User: The target is a PqqD family protein from Pseudomonadota.

Target sequence: MTVIQPTSRLRLGDQVSCQTVDDGAVVLMADSGQLYTCNETTGAFLARVDGRQTFSEIVASFVDEFEIDERTAREDLSELAGNLLDEGIIAPV

Starting minibinder: RFFMKKHVISKEDLFEFIEEIKSIAEDENLSEEERNKKKKSAVKRLLEKNGVEIFSEDEEELVEKLYEWIIKQAFKLLYALLNQ

Backbone model:
Amino acid sequence: MTVIQPTSRLRLGDQVSCQTVDDGAVVLMADSGQLYTCNETTGAFLARVDGRQTFSEIVASFVDEFEIDERTAREDLSELAGNLLDEGIIAPV
Amino acid sequence: RFFMKKHVISKEDLFEFIEEIKSIAEDENLSEEERNKKKKSAVKRLLEKNGVEIFSEDEEELVEKLYEWIIKQAFKLLYALLNQ
């Protein structure tokens, strides 16, 4: 399991495309043909992964949008980010 | 409450899909509206065959954008596979 550092900046992996849909997102890894369907919260996280924001900045933005407490957001987003890193959907800059 | 489900589109299904899209594009007897309807059906079949449930004719504009995006990504994926 990969642990994300608060100061890490994140980008979509190479050959990864994401398309937002009202209820979530669809992710395609163009090299392998792996497709993922994501719910609204996972899609919202992916929309913030732009190669410029740090993980801490993404967490803060999530707290504002979803009105959840920062510790809960950090814990849940750390787990999500770890899973996305393991799949190659996102990568550190 | 984060959810992500993984699906894998087989090479056979991808080739079949692209041949269908090409056939629709080359059919001079179809109106633009008929062509779009057939393309949407083809995308829906591809996704359902690979376990992706597409709901809703209720949000036609967003569904249409998703379908065009998927067609574009399918051609990109095929190109990448042919260059390996």
């Amino acid at each position: 399991m990969t642990v994300i550092q608060p100061t890490s900046r994140l980008r979509l992996g190479d050959q990864v495309s994401c398309q937002t849909v009202d209820d979530g997102a669809v992710v395609l890894m163009a090299d392998s043909g792996q497709l993922y369907t994501c719910n609204e919260t996972t899609g919202a996280f992916l929309a913030r992964v732009d190669g410029r924001q740090t993980f801490s900045e993404i967490v803060a933005s999530f707290v504002d949008e979803f009105e959840i407490d920062e510790r809960t957001a950090r814990e849940d987003l750390s787990e999500l980010a770890g899973n996305l890193l393991d799949e190659g959907i996102i990568a550190p800059v | 409450r984060f959810f992500m489900k993984k699906h894998v589109i087989s090479k056979e299904d991808l080739f079949e899909f692209i041949e269908e899209i090409k056939s629709i594009a080359e059919d001079e007897n179809l109106s633009e509206e008929e062509r779009n309807k057939k393309k949407k059906s083809a995308v829906k079949r591809l996704l359902e065959k690979n376990g992706v449930e597409i709901f809703s004719e209720d949000e036609e504009e967003l569904v249409e954008k998703l379908y065009e995006w998927i067609i574009k990504q399918a051609f990109k994926l095929l190109y990448a596979l042919l260059n390996q």

All structures and outcomes here are predictions from a structural model, plausible but unverified by experiment.

What is your best estimate of how the binder swap His7Leu affects binding?

Expert: It weakens binding, by this estimate. His7, on the binder's strand, pairs backbones with target Leu35, rests against Leu35 and Tyr36, and hydrogen-bonds to Thr37. With leucine the model finds no reliable pose, so any explanation is tentative, but a flat ring may suit this site better.

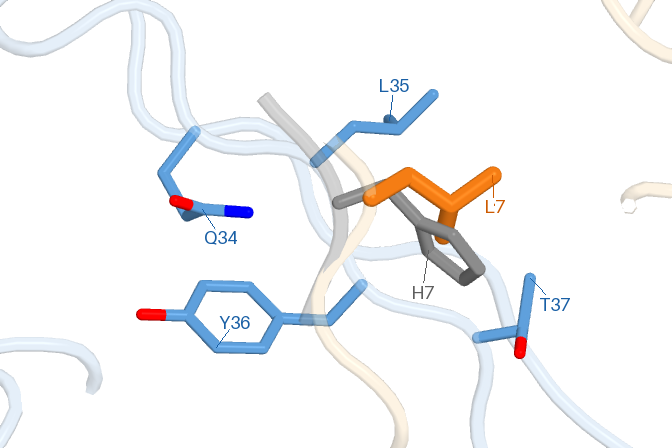
His7Leu near target Gln34, Leu35, Tyr36 and Thr37, with the old side chain gray, the new one orange and target residues blue. Here and below, any dashes link polar atoms that lie close in one sampled model; some don't hold up in repeat predictions, and the text doesn't count them.

User: What does Trp69Met do to affinity?

Expert: It leaves predicted affinity about the same. Trp69, in the binder's third helix, covers target Ser17, Cys18, Gln19 and Val26. Methionine reaches Ser17 and Leu28 instead, so a flexible hydrophobic chain seems an adequate substitute. Trp69 stays.

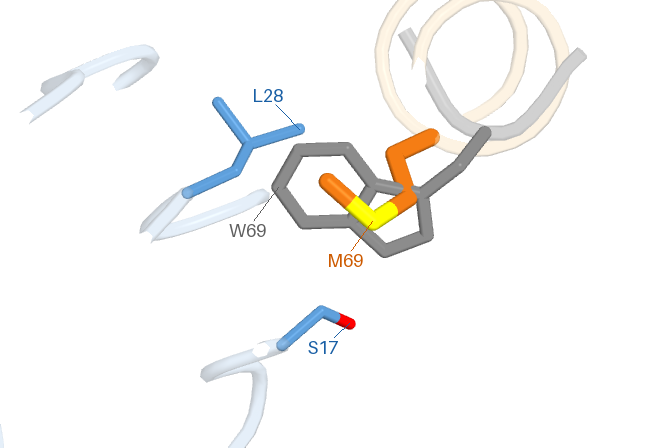
Trp69Met by target Ser17 and Leu28, with the old binder laid onto the new pose.

User: Say what Leu62Ala does to the interaction.

Expert: It tightens the modelled interaction, and this variant becomes the incumbent. Leu62, in the same helix, has no lasting target contact, and alanine only grazes target Asp22. Binder Leu66 gains target Gln19, while binder His7 loses Tyr36. Removing bulk may let the helix settle differently.

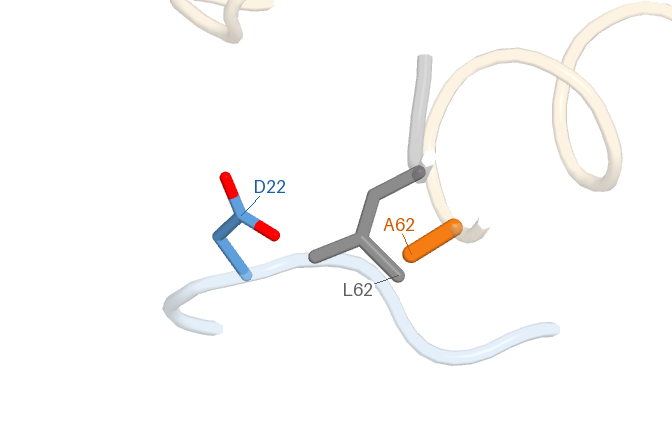
Leu62Ala beside target Asp22.

User: For Ile54Asn, which way does binding move?

Expert: Neither way, in the prediction. Ile54, in a binder loop, only brushes target Val26, and the polar asparagine makes no stable contact. Binder Phe55 picks up Val26 while binder Val52 loses target Leu35, perhaps an even trade. The incumbent stands.

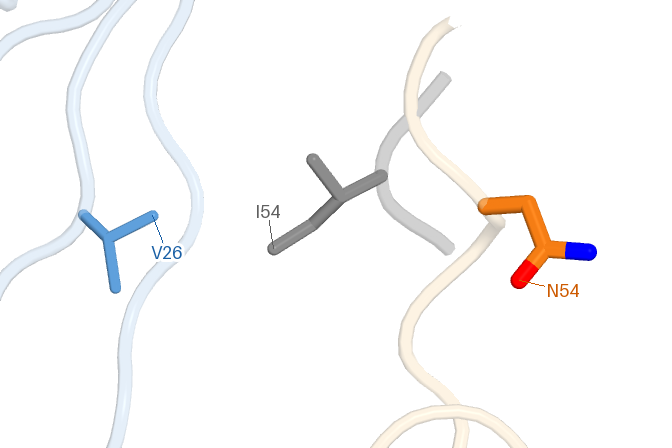
Ile54Asn near target Val26.

User: Compared with the incumbent, does Glu60Arg improve binding?

Expert: No, predicted binding is on a par. Glu60, in the third helix, lies near the like charge of target Asp22, and arginine turns that into a salt bridge. Binder Val52 loses target Leu35, however, and exposed salt bridges often contribute little because water competes for both partners. Glu60 stays.

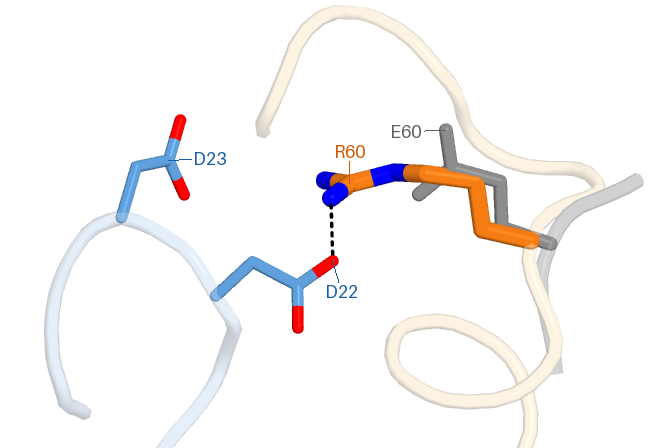
Glu60Arg with target Asp22 and Asp23.

User: Rate Phe3Ile as positive, negative or null for affinity.

Expert: Null, the model suggests. In the binder's N-terminal loop, either residue lies against target Asn39 and hydrogen-bonds through its backbone to Asn39 and Thr42. Those bonds need no aromatic ring, which probably explains the tolerance. The swap is not kept.

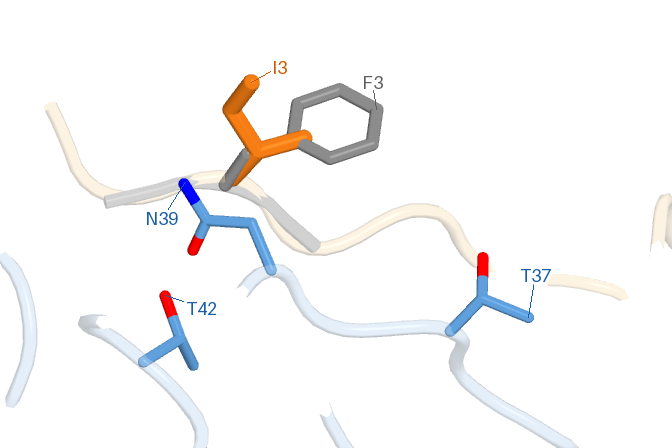
Phe3Ile among target Thr37, Asn39 and Thr42.

User: Would you estimate that Arg1Lys strengthens, weakens or preserves binding?

Expert: It preserves binding, by this estimate. The binder's first residue holds target Asn39 and Thr41 through backbone hydrogen bonds, and lysine keeps both these and the positive charge. The incumbent is unchanged.

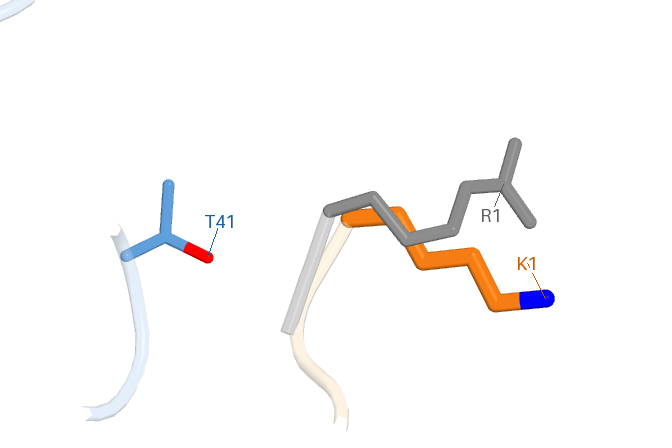
Arg1Lys next to target Thr41.

User: What do Lys5Thr and Leu66Trp together do to affinity?

Expert: They reduce predicted affinity and are dropped. Thr5 keeps the strand's backbone pairing with target Thr37. In the helix, Trp66 retains target Val21 and Val26 but loses Gln19, and binder Val52 comes off target Leu35. The large ring may fit poorly, though neither swap is tested alone.

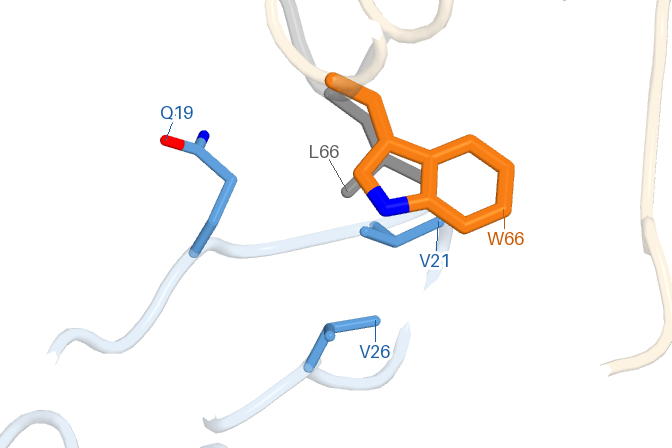
Leu66Trp with target Gln19, Val21 and Val26.

User: Say what Lys5Ile with Lys6Val does to the interaction.

Expert: The pair loosens the modelled interaction greatly and is rejected. On the binder's strand, Lys5 pairs backbones with target Thr37, while Lys6 lies along Gln34 and Tyr36 and forms a salt bridge with Glu87. The variant has no trustworthy pose. Short hydrophobic side chains cannot supply that bridge, a possible cause, but the swaps' effects cannot be separated.

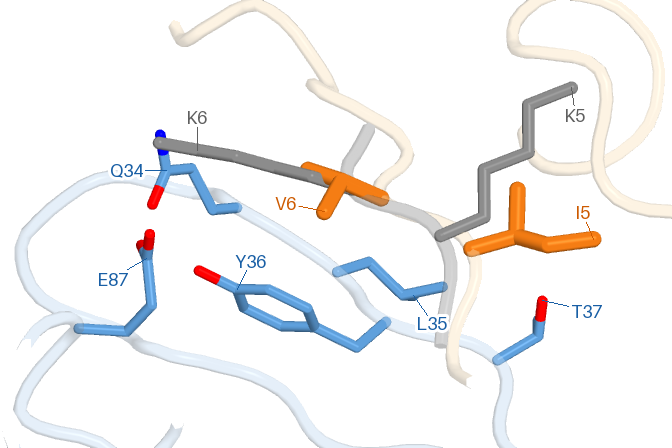
Lys5Ile and Lys6Val near target Gln34, Tyr36, Thr37 and Glu87.

User: For Phe2Gln with Gln84Asp, indicate the direction of any change in binding.

Expert: No real change is predicted, so the incumbent stays. Binder Phe2 fills a pocket formed by target Thr41, Thr42, Phe62, Asp76, Leu77 and Leu80. Glutamine gives that up for a backbone hydrogen bond to Asn39, and neighboring backbone bonds are lost. Binder Phe3 moves onto target Glu79 and Leu80, which may compensate. The binder's last residue makes no lasting contact in either form.

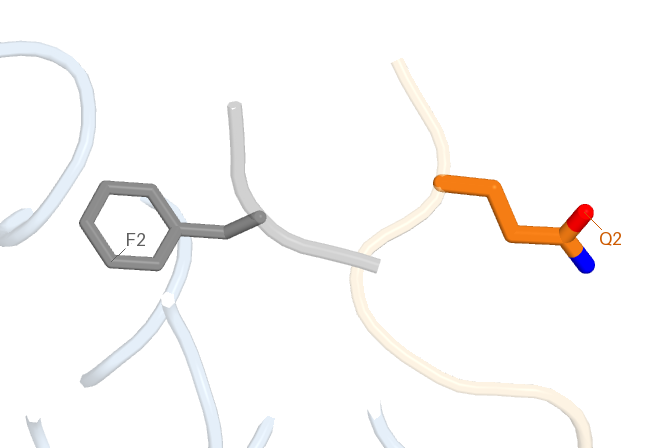
Phe2Gln with the old binder laid onto the new pose and no target residue near enough to draw.

User: Does Phe3Leu with Leu66Ile bind better than the incumbent?

Expert: Yes, predicted binding improves, making this the new incumbent. Leu3 repeats phenylalanine's contacts. Ile66 keeps target Gln19 and Val21 but releases Val26, and binder Phe55 settles onto target Thr37, Cys38 and Asn39. That new packing may outweigh the loss of binder His7's bond to target Thr37 and binder Trp69's contact with Leu28. This variant alone cannot assign credit to either swap.

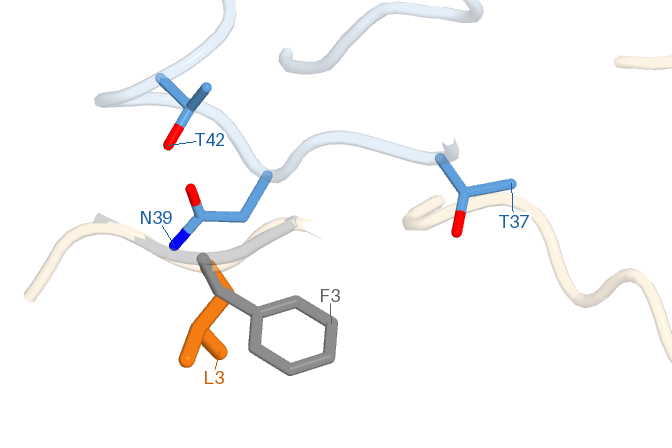
Phe3Leu beside target Thr37, Asn39 and Thr42.

User: Rate Leu3Phe with Met4Leu for affinity.

Expert: Strongly negative, according to the model, so both are discarded. Position 3 keeps its contacts. Met4, on the strand, reaches target Tyr36, Cys38, Leu84 and Ile89, whereas the shorter, branched leucine misses Cys38. Binder Phe55, Ile66 and Leu77 also lose contacts, though His7 and Trp69 regain some. Given the earlier tolerance at position 3, Met4Leu is the likelier cause, but it is not isolated.

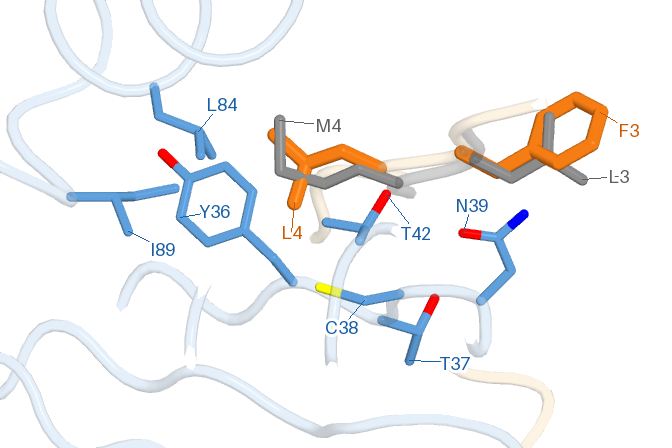
Leu3Phe and Met4Leu with target Tyr36, Cys38, Asn39, Leu84 and Ile89.

User: What is your estimate of the effect of Phe55Leu on binding?

Expert: It weakens binding sharply, by this estimate. The loop's Phe55 lies across target Thr37, Cys38 and Asn39, while leucine leaves that surface and merely skims Asp23. Binder Lys65 also loses its salt bridge to target Asp22, and binder Glu59 comes near that like charge. The broad ring appears to anchor the loop, and it stays.

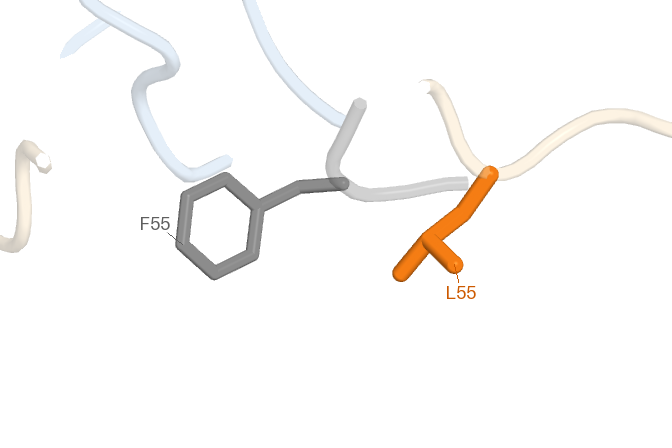
Phe55Leu with the old binder laid onto the new pose and no target residue within drawing range.

User: What do Phe2Ser and Ser56Asp do to affinity?

Expert: They reduce predicted affinity greatly and are not kept. Serine vacates the Phe2 pocket, and binder Arg1 and Leu3 lose backbone bonds to the target. Unlike in the Phe2Gln variant, position 3 gains no compensating contacts. In the other loop, Asp56 gives up serine's hydrogen bond to target Asp22 and brings a negative charge near it. Either swap could be responsible.

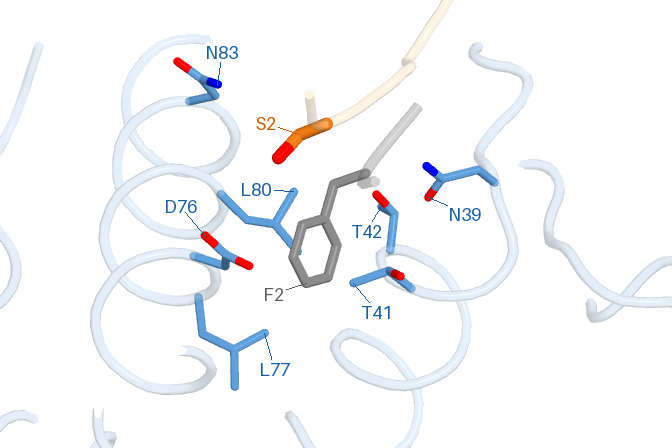
Phe2Ser by target Asn39, Thr41, Thr42, Asp76, Leu77 and Leu80.

User: Say what Ile66Leu does to the interaction.

Expert: It loosens the modelled interaction considerably, so Ile66 stays. Leucine keeps target Gln19 and Val21 and even adds Val26, but binder Phe55 comes away from target Thr37, Cys38 and Asn39. This reversal isolates position 66 and suggests that isoleucine's shape helps by letting Phe55 seat itself.

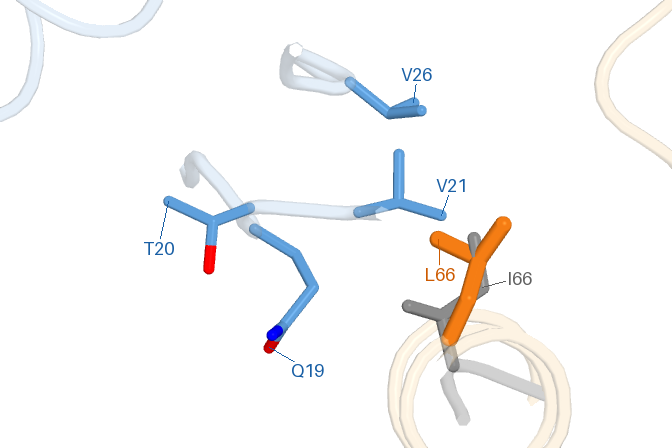
Ile66Leu with target Gln19, Thr20, Val21 and Val26.

User: For Lys6Asn, which way does binding go?

Expert: Steeply downward, in the prediction. Asparagine still touches target Tyr36 but loses Gln34 and the salt bridge to Glu87. The site seems to need lysine's reach and positive charge, which also fits the variant containing Lys6Val. Lys6 stays.

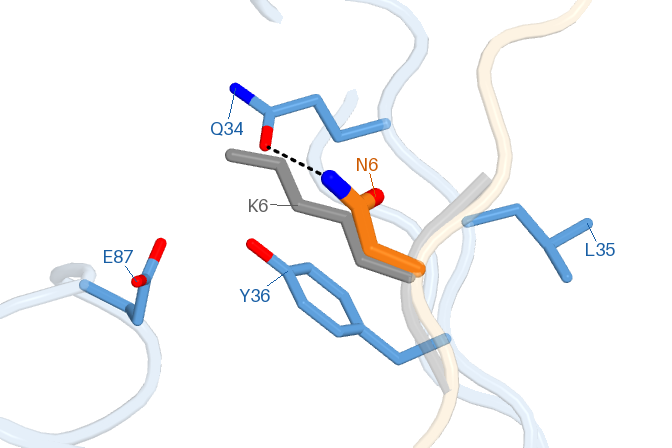
Lys6Asn among target Gln34, Leu35, Tyr36 and Glu87.

User: Compared with the incumbent, does Ile9Val improve binding?

Expert: No, predicted binding declines, and the swap is dropped. Ile9, just past the binder's strand, shares a backbone hydrogen bond with target Gly33, which valine scarcely reaches. Binder His7 regains its bond to target Thr37, but the design still falls short. The larger side chain may hold the backbone in position.

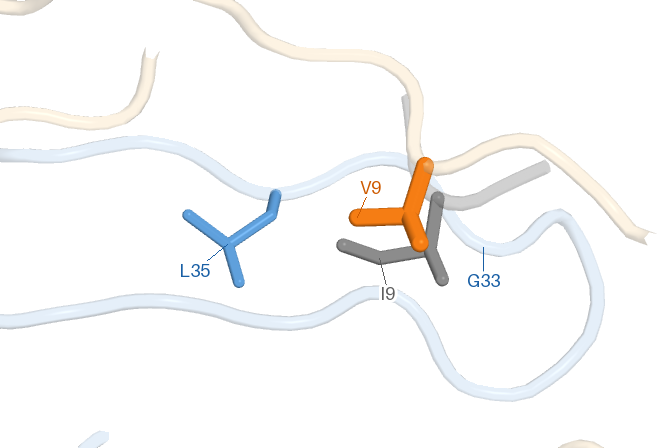
Ile9Val near target Gly33 and Leu35.

User: Rate Val8Thr with Glu53Ser for affinity.

Expert: Positive, the model suggests, and this becomes the incumbent. On the strand, Val8 brushes target Ser32, Gly33 and Gln34, and threonine just the latter two. In the loop, Glu53 only grazes target Thr37, whereas Ser53 makes a backbone hydrogen bond with it. Binder Ile66 also gains target Val26. A smaller residue may let the loop approach, though neither swap is tested separately.

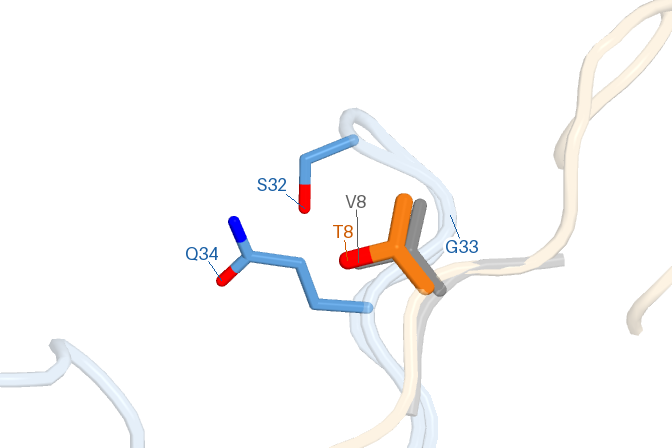
Val8Thr beside target Ser32, Gly33 and Gln34.

User: Would you estimate that His7Tyr strengthens, weakens or preserves binding?

Expert: It strengthens binding, by this estimate, and is kept. Tyrosine preserves the backbone pairing and packing with target Leu35 and extends onto Thr37. A larger flat ring probably covers the target's strand better, consistent with leucine's poor showing here.

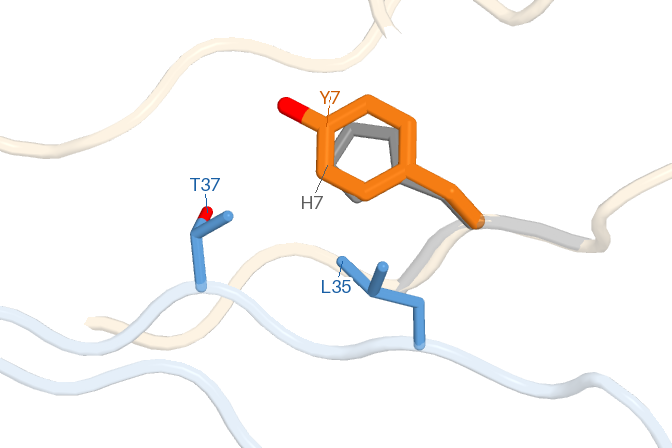
His7Tyr with target Leu35 and Thr37.

User: Which design is best overall, and what does this target want from a binder?

Expert: The best is that last incumbent, carrying Phe3Leu, His7Tyr, Val8Thr, Glu53Ser, Leu62Ala and Leu66Ile. It is predicted to bind far better than the start, with a confidently modelled interface.

Final sequence: RFLMKKYTISKEDLFEFIEEIKSIAEDENLSEEERNKKKKSAVKRLLEKNGVSIFSEDEEEAVEKIYEWIIKQAFKLLYALLNQ

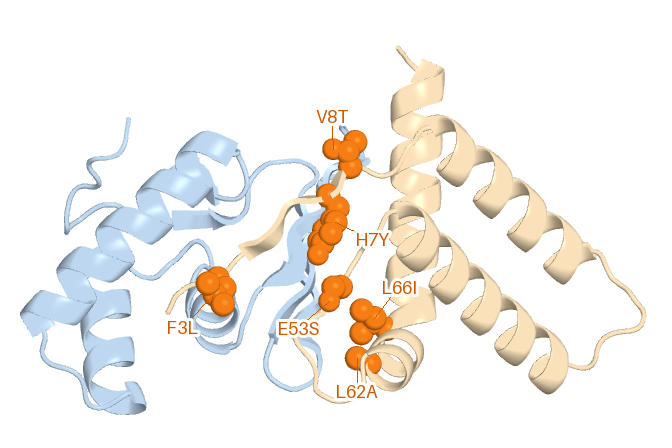
The final complex, with the target pale blue, the binder pale orange and side chains that differ from the start as orange spheres.

The predictions favor a binder whose N-terminal strand and flanking loops pair backbones with target Gly33, Leu35, Thr37 and Asn39. Along that stretch they favor a long, positive Lys6 for target Glu87, an aromatic Tyr7 over target Leu35 and Thr37, and isoleucine at position 9. Less certainly, they favor a flexible Met4 reaching target Cys38 and a hydrophobic Phe2 in the pocket by target Leu80, although a neighboring ring may compensate for its loss.

Further along the binder, they favor an aromatic Phe55 on target Thr37, Cys38 and Asn39, apparently supported by Ile66, with a small residue at 62 and perhaps at 53. Binder positions 1, 3, 54, 60 and 69 tolerate the alternatives tried.

The predictions argue against leucine at binder positions 7, 55 and 66, and against shortening Lys6 or Ile9. Tryptophan at 66 and an acid at 56, next to target Asp22, are suspect too, though each appears only in a paired swap.